# Substitutions in a minibinder against a RimI-like acetylase

The target is a ribosomal protein S18 acetylase RimI-like enzyme from Actinomycetes.

Target sequence: MADPGAPGHNGSGHEAVERERGMDVRIRPMRDEDAPDLVRVSLAADTMFADAGVELPPDDPRTLLAHAERVLVAAGTDGRPCGLAATVTVDGLPHLEQIAVDPDHGRRGVGSALLAAVCAEAAARGHERLTLTTFRDLPWNGPWYLARGFAPLPRALWGPELARLWESEAPIRVRPRLVMARRTR

Starting binder sequence: MTVEEVYDLVMDFLEELENEEELEENKEKIYEEFKELMAKATPEELEDYKLLYEFFADQMKKLVKEYKAQQ

Folding the sequences together gives this model.
């Protein structure tokens, strides 16, 4: 999920620009055997919304995993997934459907590592931008992405697939949401 | 400028900005582009452009505060 990413400039124990390797995770493509762990991770990450009082329609993570064109996995030292990033193509550009991190690992930069890997793959494939939709105000959503190079994407710049996706998400707009984009080059 | 061009201008500016002097020299030019863009906007376009405008304004306030804290 979101990485609070607080820089430790004043604190002697936290001043490093790069956090130490307390993130003993490897980013790799999903394998078929990861699916049960990824379902667990996605459901566990969803508890953050309920804890914040955001009621969402029920959703089955297996639908996401079946629909996604690319799933990257953050795997711990035991090789088991603790996070995922799922992307699809929208208007010919990568669209980030979900980053989910097991809450027990969410404060260790796993979400940032997953996002960086998604962006690196997009750049390697020649894409200029990565898009997503997210809640504007939840700290692990809009503000988290703003801190990582995303900005609101004006509706005038949406292609037809992105516009249809936005319309399809009406049931989850129980709080303000945004379409955002960042450059991947 | 079109909204696409203003969007690109904002993103280029934020990516390349390194100090308060550059911020102060250039932010007003971008605000003028927003004024021109919004002056000709339909009501639907205006709602859309205000989202980008408010983002830019918030970033300017945040960065000015950060640069002054470095003094």
């Amino acid at each position: 999920m979101a990485d609070p990413g607080a820089p430790g400039h004043n604190g002697s124990g936290h001043e490093a620009v790069e956090r130490e390797r307390g993130m003993d995770v490897r980013i790799r493509p999903m394998r078929d055997e990861d699916a049960p762990d990824l379902v667990r991770v996605s459901l566990a990450a969803d508890t953050m919304f309920a804890d914040a009082g955001v009621e969402l329609p029920p959703d089955d993570p297996r639908t996401l995993l079946a629909h996604a064109e690319r799933v990257l996995v953050a795997a711990g030292t035991d090789g088991r997934p603790c996070g995922l990033a799922a992307t699809v193509t929208v208007d010919g550009l990568p669209h980030l459907e979900q980053i989910a991190v097991d809450p027990d690992h969410g404060r260790r930069g796993v979400g940032s590592a997953l996002l960086a890997a998604v962006c690196a793959e997009a750049a390697a494939r020649g894409h200029e931008r990565l898009t997503l939709t997210t809640f504007r105000d939840l700290p692990w959503n809009g503000p988290w992405y703003l801190a990582r190079g995303f900005a609101p994407l004006p509706r005038a710049l949406w292609g037809p697939e992105l516009a249809r996706l936005w319309e399809s998400e009406a049931p989850i707009r129980v709080r303000p949401r945004l379409v955002m984009a960042r450059r991947t080059r | 400028m079109t909204v696409e061009e203003v969007y690109d201008l904002v993103m280029d500016f934020l990516e390349e900005l390194e100090n308060e002097e550059e911020l102060e020299e250039n932010k007003e030019k971008i605000y003028e582009e927003f004024k021109e863009l919004m002056a000709k906007a339909t009501p639907e376009e205006l709602e859309d452009y205000k989202l980008l405008y408010e983002f830019f304004a918030d970033q300017m306030k945040k960065l000015v505060k950060e640069y002054k804290a470095q003094q």

Nothing here was measured: every structure and every effect on binding is a computational prediction.

1. The first variant combines Tyr7Arg, Asp8Met and Leu51Arg. In binder helix 1, Tyr7 rests on target Leu153, Pro154 and Leu157, and Asp8 forms a salt bridge with target Arg183; in helix 3, Leu51 meets target Pro152 and Leu178. The way I see it, the combination is a large predicted loss for binding, and the starting design remains the parent sequence. No reliable bound arrangement emerges. Placing charges against nonpolar side chains while removing a salt bridge probably explains this, though the three effects cannot be separated.

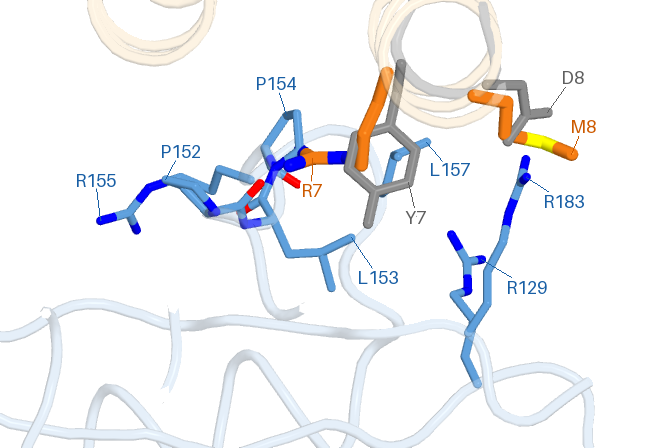
Tyr7Arg and Asp8Met overlaid on the parent's pose near target Pro154, Leu157 and Arg183, with old side chains gray, new ones orange and target residues blue. In every panel, a dashed line is a polar contact in that particular model; the text follows the consensus of the predictions, so the two can differ.

2. Next come Met11Leu and Gln59Lys. Met11, in helix 1, lies against target Ala151, while Gln59, in helix 3, has no lasting target contact. With this pair, the modelled binder appears to bind more tightly, and both substitutions enter the parent sequence. Leu11 lies against target Arg182 and Arg183, binder Glu4 and Tyr7 reach target Arg129, and Lys59 has no steady partner. Branched leucine may seat helix 1 better, but neither substitution is tested alone.

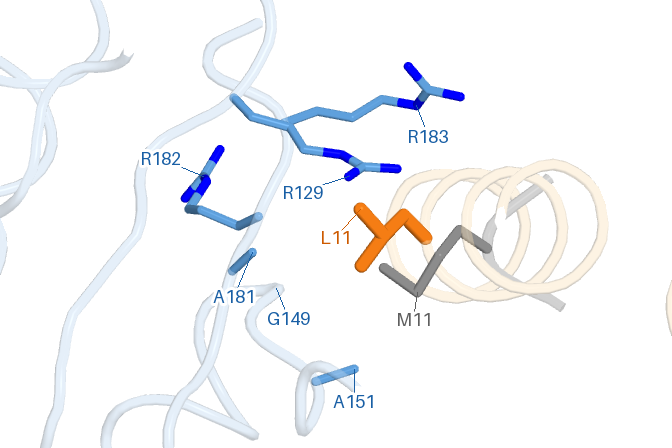
Met11Leu with target Ala151, Arg182 and Arg183.

3. This variant carries Glu4Lys and Asp48Glu. Glu4, in helix 1, pairs with target Arg129 and touches target Leu157. Asp48, in helix 3, sits against target Pro154 and Arg155, bonding to both the backbone and the charged group of that arginine. Predicted binding worsens, so the parent sequence stands. Lys4 brings like charge near Arg129. Glu48 keeps the old contacts, but binder Glu44 and Glu47 lose theirs with Arg155. Either repulsion or the longer acid could be responsible.

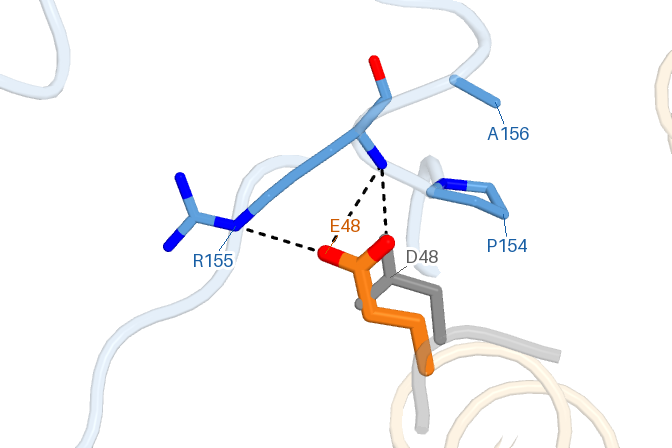
Asp48Glu with target Pro154, Arg155 and Ala156.

4. Glu4Lys now accompanies Asp8Asn. Glu4 forms a salt bridge with target Arg129, and Asp8 with both Arg129 and Arg183. I read the pair as a non-event for predicted binding, and neither is kept. Lys4 still touches target Leu157, Asn8 only grazes Arg183, and binder Lys59 gains a hydrogen bond to the backbone of target Leu146. These salt bridges seem dispensable, which points tentatively to Asp48Glu as the liability in variant 3.

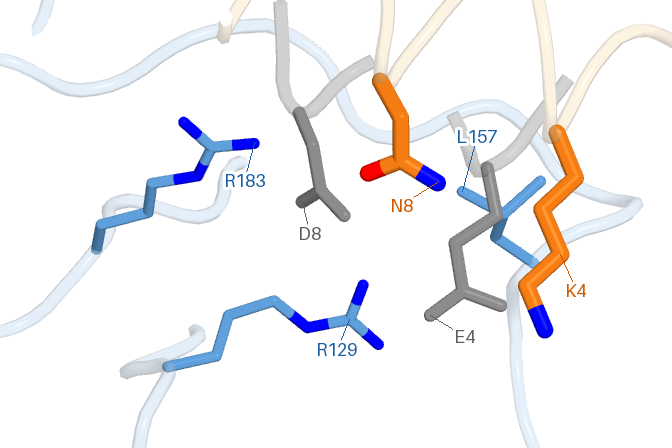
Asp8Asn and Glu4Lys with target Arg129, Leu157 and Arg183.

5. Asp8Gln and Asp48Gln turn two acids into longer amides. Asp8 pairs with target Arg129 and Arg183, and Asp48 with target Arg155. With these substitutions, the binder is predicted to bind less tightly, and the parent sequence is unchanged. Gln8 hydrogen-bonds only to Arg129. Gln48 keeps its packing and backbone bond but loses the salt bridge, as does binder Glu44. Weaker attraction to Arg155 or the added length may be the cost.

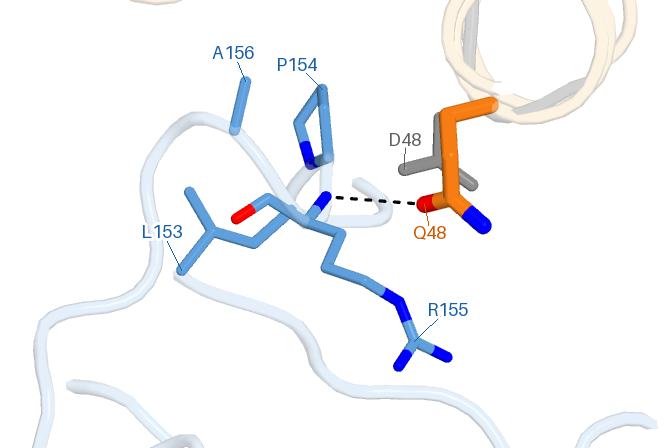
Asp48Gln with target Pro154, Arg155 and Ala156.

6. Asp8Tyr and Asp12Gln alter successive turns of helix 1, where both aspartates form salt bridges with target Arg183, and Asp8 also with Arg129. Computed binding worsens, and the pair is dropped. Tyr8 leans on Arg129 and Gln12 scarcely reaches Arg183, although binder Glu16 picks up a salt bridge there. Arg183 seems better served by short polar neighbours than by these larger ones.

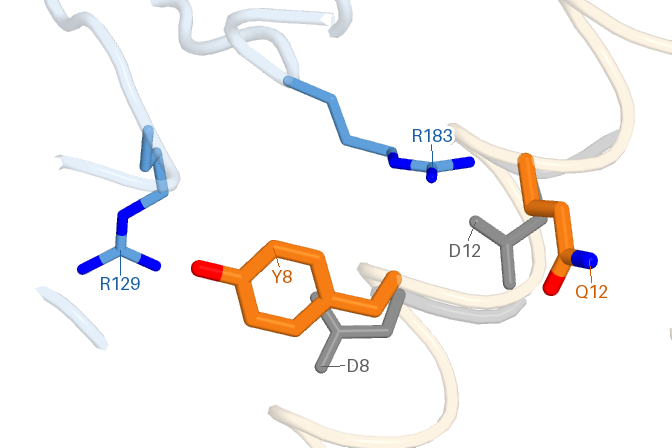
Asp8Tyr and Asp12Gln with target Arg129 and Arg183.

7. Glu4Gln and Leu14Ala also lie in helix 1. Glu4 contacts target Arg129 and Leu157, while Leu14 just brushes target Gly149, Phe150 and Ala151. To my eye, this is a neutral change for predicted binding, and the parent sequence stays. Gln4 keeps the Leu157 contact without the salt bridge, and Ala14 has no regular partner. Both the charge at position 4 and the bulk at position 14 appear to contribute little.

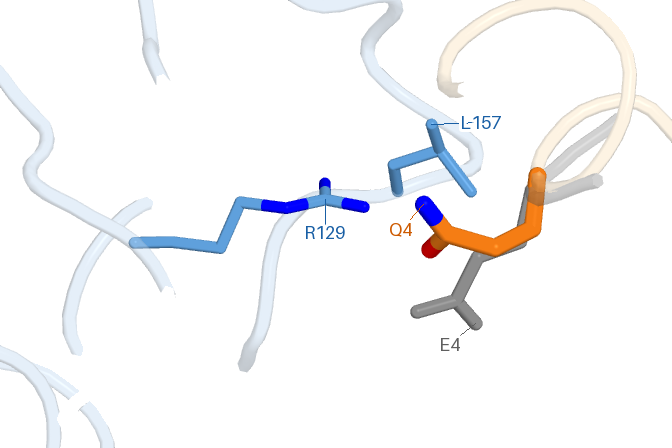
Glu4Gln with target Arg129 and Leu157.

8. The next pair is Tyr7Leu and Glu47Tyr. Tyr7 lies along the target from Ala151 to Pro154, touches Arg129, Leu157 and Ala181, and hydrogen-bonds to the backbones of Ala151 and Ala181. Glu47, in helix 3, pairs with target Arg155. With both replaced, the modelled binder appears to bind far less tightly, and the variant is set aside. It finds no dependable placement. Leucine lacks tyrosine's broad ring and hydroxyl, a likely cause, though losing the Glu47 charge may contribute.

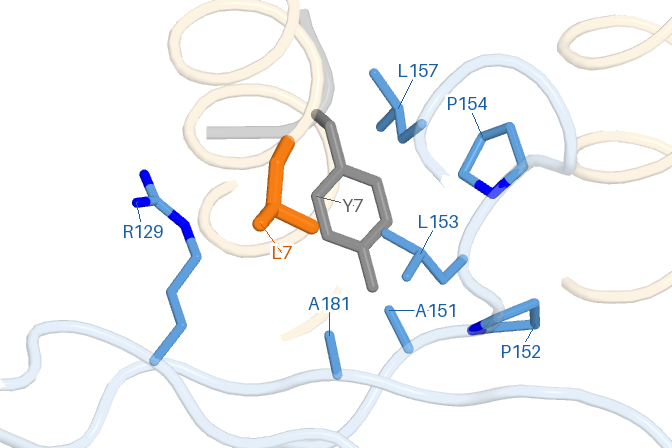
Tyr7Leu with target Ala151, Pro154, Leu157 and Ala181.

9. Glu4Ser and Asp12Asn remove two charges from helix 1: Glu4 pairs with target Arg129 and touches Leu157, and Asp12 pairs with target Arg183. Predicted binding holds, and the parent sequence is retained. Ser4 hardly reaches Leu157, while Asn12 rests against Arg183 and hydrogen-bonds to it. Binder Asp8 loses its salt bridge with that arginine. An amide of aspartate's size can apparently stand in at position 12.

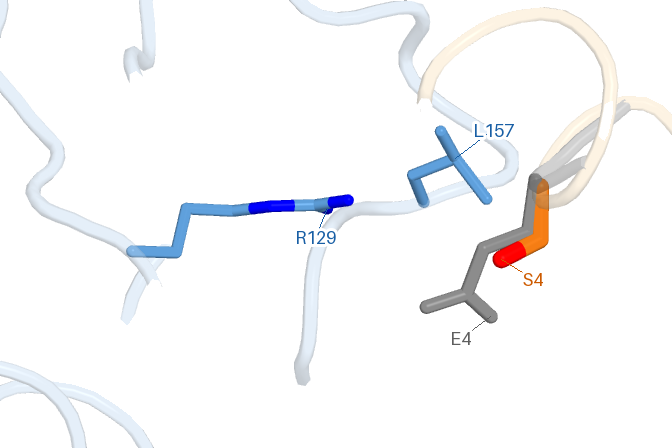
Glu4Ser with target Arg129 and Leu157.

10. Val6Met, in helix 1, and Val64Arg, in helix 3, replace residues with no persistent target contact. The way I see it, the pair is a predicted gain for binding, and both join the parent sequence. Neither new residue engages the target. Elsewhere, binder Val3 and Asp48 gain contacts with target Ala156 and binder Leu52 meets target Pro154, while Glu4 and Tyr7 leave Arg129. The contacts offer no direct explanation; methionine and arginine suit helices better than valine, so the effect may come through the fold.

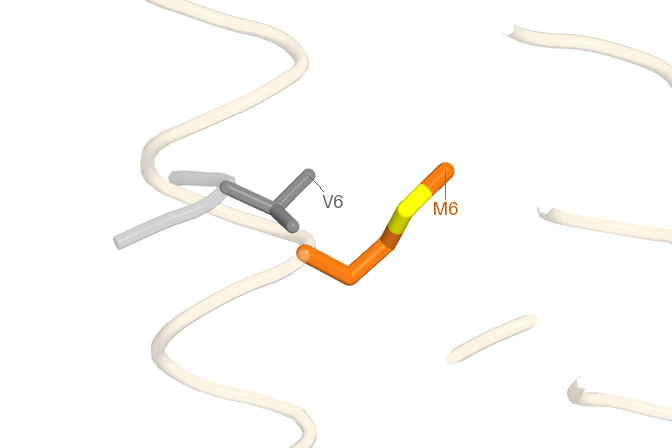
Val6Met, with no target residue close enough to draw.

11. Asp48Glu returns with Phe55Met, also in helix 3. Asp48 lies against target Pro154 and Arg155 and hydrogen-bonds to the backbones of Arg155 and Ala156. Phe55 covers target Leu146, Ala151 and Pro152. With this pair, the binder is expected to bind much less tightly, so neither is kept. The binder shifts on the target: Glu48 forms a salt bridge with Arg155 but loses Pro154 and Ala156, while Met55 keeps the same partners. The longer acid may displace the helix, and flexible methionine may fit less well than a flat ring.

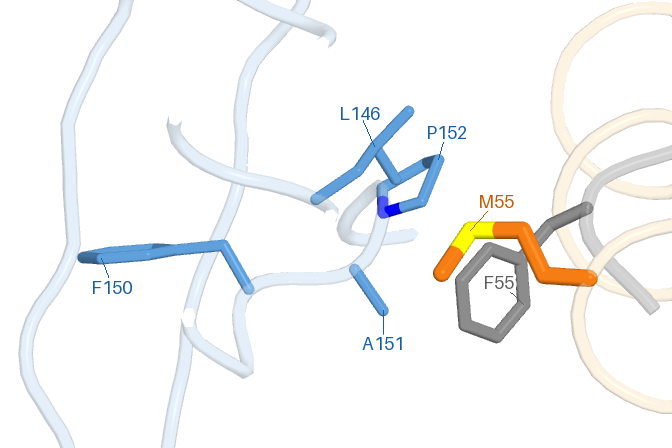
Phe55Met with target Leu146, Ala151 and Pro152.

12. Asp8Asn is now combined with Thr42Asn and Tyr49Phe. Asp8 forms a salt bridge with target Arg183; Thr42, in a loop, and Tyr49, in helix 3, have no steady target partners. Computed binding improves, and all three enter the parent sequence. Asn8 hydrogen-bonds to Arg183, and binder Glu15 now also rests against that arginine. Asn42 and Phe49 make no lasting contact. A short polar group evidently suffices at position 8, but the contacts do not reveal the source of the gain.

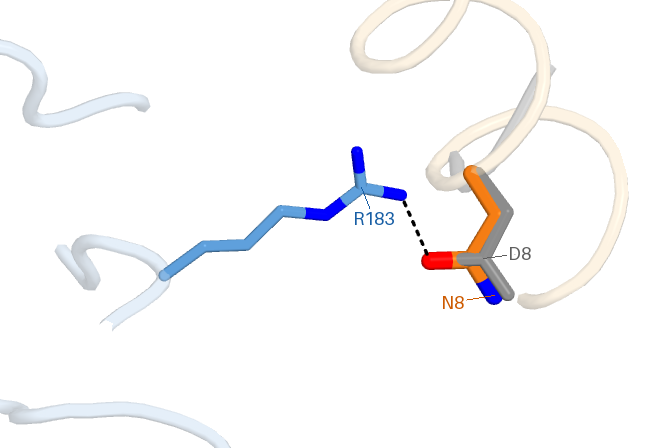
Asp8Asn with target Arg183.

13. Asp48Asn and Phe55Val alter helix 3, where Asp48 bonds to the backbones of target Arg155 and Ala156 and Phe55 covers target Leu146, Ala151 and Pro152. I take this as a large loss for predicted binding, and the parent sequence stands. No trustworthy complex is obtained. Asparagine keeps the size but not the charge that probably strengthens those backbone bonds, and valine may be too small to cover the nonpolar patch.

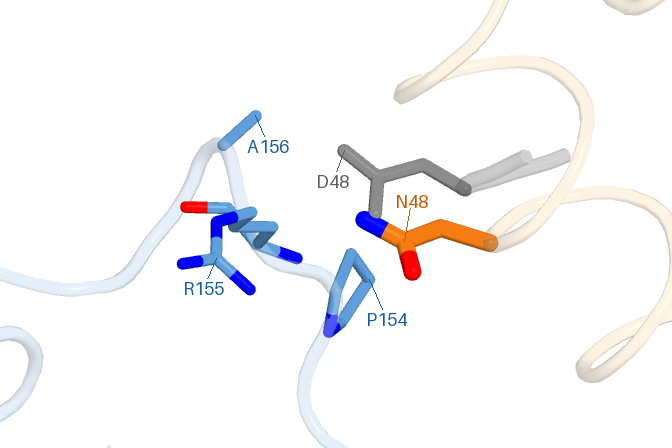
Asp48Asn overlaid on the parent's pose, with target Pro154, Arg155 and Ala156.

14. This variant carries Tyr7Asp, Leu11Arg and Leu51Lys. Tyr7 rests on target Leu153, Pro154 and Leu157, Leu11 on target Arg183, and Leu51 on target Pro152. With these substitutions, the modelled binder appears to bind far more weakly, and none is carried forward. Its position on the target is uncertain. Burying charge against nonpolar residues is probably costly, and Arg11 would also face a like charge.

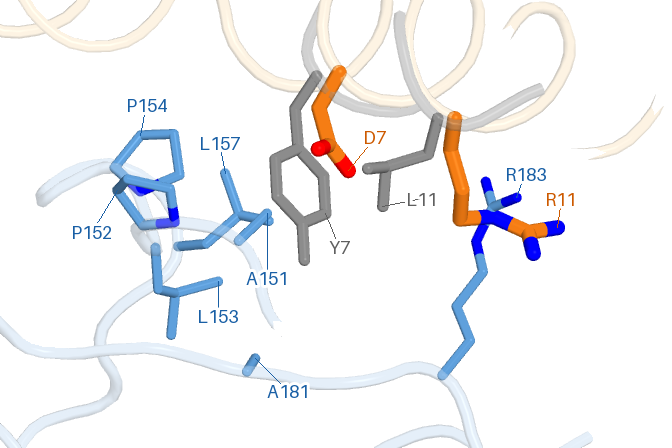
Tyr7Asp and Leu11Arg overlaid on the parent's pose, with target Pro154, Leu157 and Arg183.

15. Glu15Leu, in helix 1, comes with Asp48Gln and Leu52Tyr in helix 3. Glu15 pairs with target Arg183, Asp48 bonds to the target backbone at Arg155 and Ala156, and Leu52 touches target Pro154. Predicted binding worsens sharply, leaving the parent sequence in place. No convincing bound structure results. Removing two acids near arginines may be responsible, as may crowding Pro154 with a larger ring.

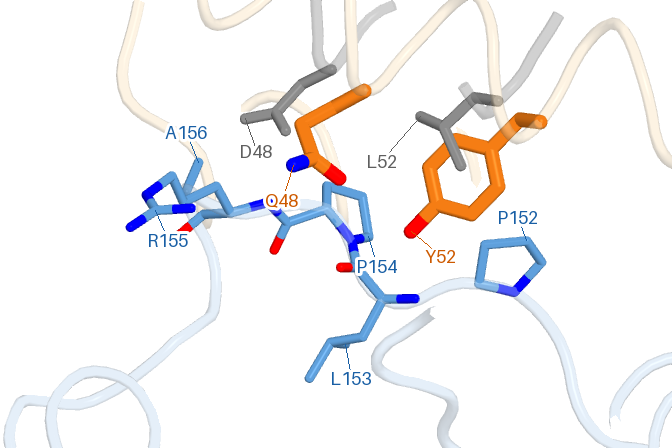
Leu52Tyr and Asp48Gln overlaid on the parent's pose, with target Pro154, Arg155 and Ala156.

16. Asn8Phe and Leu51Phe introduce two aromatic rings. Asn8 hydrogen-bonds to target Arg183, and Leu51 touches target Pro152. As I see it, the pair is a large predicted loss for binding, and it is not kept. Phe8 lies against target Arg129 and Arg183, and Phe51 against Pro152 and Pro154, but binder Leu11 and Glu15 no longer nestle against Arg183. The rings may win contacts for themselves at the expense of the surrounding fit.

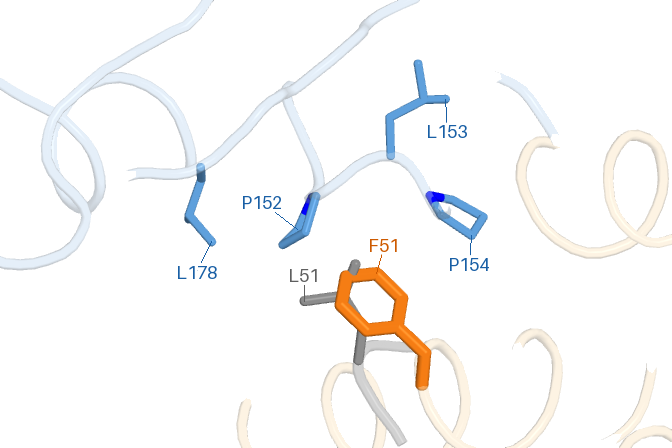
Leu51Phe with target Pro152, Pro154 and Leu178.

17. Here the substitutions are Glu4Asn, Tyr7Trp and Leu51Tyr. Glu4 touches target Leu157, Tyr7 rests on target Leu153, Pro154 and Leu157, and Leu51 meets target Pro152. With all three, the binder is predicted to bind much less tightly, and the parent sequence remains. No binding mode can be assigned with confidence. Since position 4 accepts lysine, glutamine and serine in other variants, the larger side chains at 7 and 51 are the likelier cause.

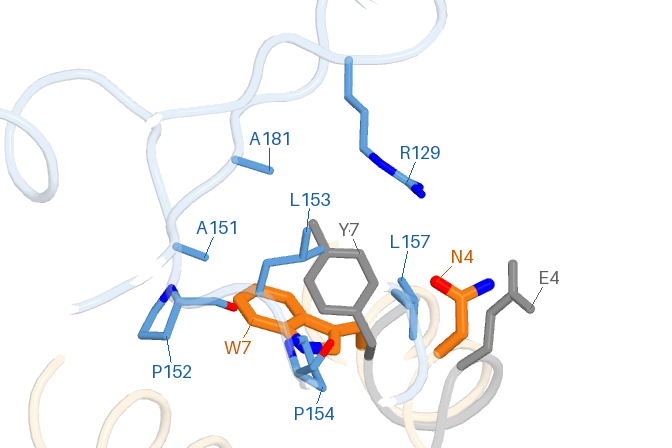
Tyr7Trp and Glu4Asn overlaid on the parent's pose, with target Pro152, Pro154 and Leu157.

The best design is variant 12, which carries Val6Met, Asp8Asn, Met11Leu, Thr42Asn, Tyr49Phe, Gln59Lys and Val64Arg. Its interface is modelled with confidence, and it is predicted to bind far better than the starting design.

Final binder sequence: MTVEEMYNLVLDFLEELENEEELEENKEKIYEEFKELMAKANPEELEDFKLLYEFFADKMKKLRKEYKAQQ

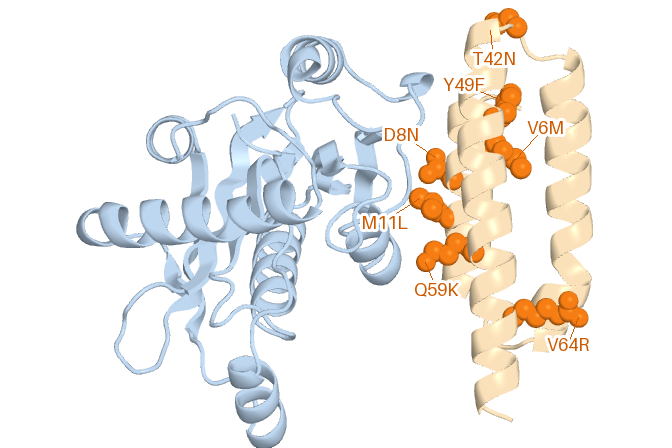
The final complex, with the target pale blue, the binder pale orange and side chains that differ from the start as orange spheres.

The predictions favor a close nonpolar fit around the target stretch from Ala151 to Leu157. On the binder, this means tyrosine at 7, leucine at 51 and phenylalanine at 55, supported by Val3 and Leu52. They also favor aspartate at 48, against the backbone of target Arg155 and Ala156. Every variant replacing Tyr7, Asp48, Leu51 or Phe55 fares worse, although each includes other substitutions.

Around target Arg183, the favored arrangement is leucine at binder position 11, short polar residues (aspartate or asparagine) at 8 and 12, and glutamate at 15. Position 4 is tolerant, and salt bridges to target Arg129 appear optional. Positions outside the interface also deserve attention, since changing 6 and 64 together improves predicted binding. The predictions argue against charge at 7 or 51, aromatic rings at 8 or 51, smaller or larger replacements for Tyr7, smaller ones for Phe55, and a longer or neutral side chain at 48.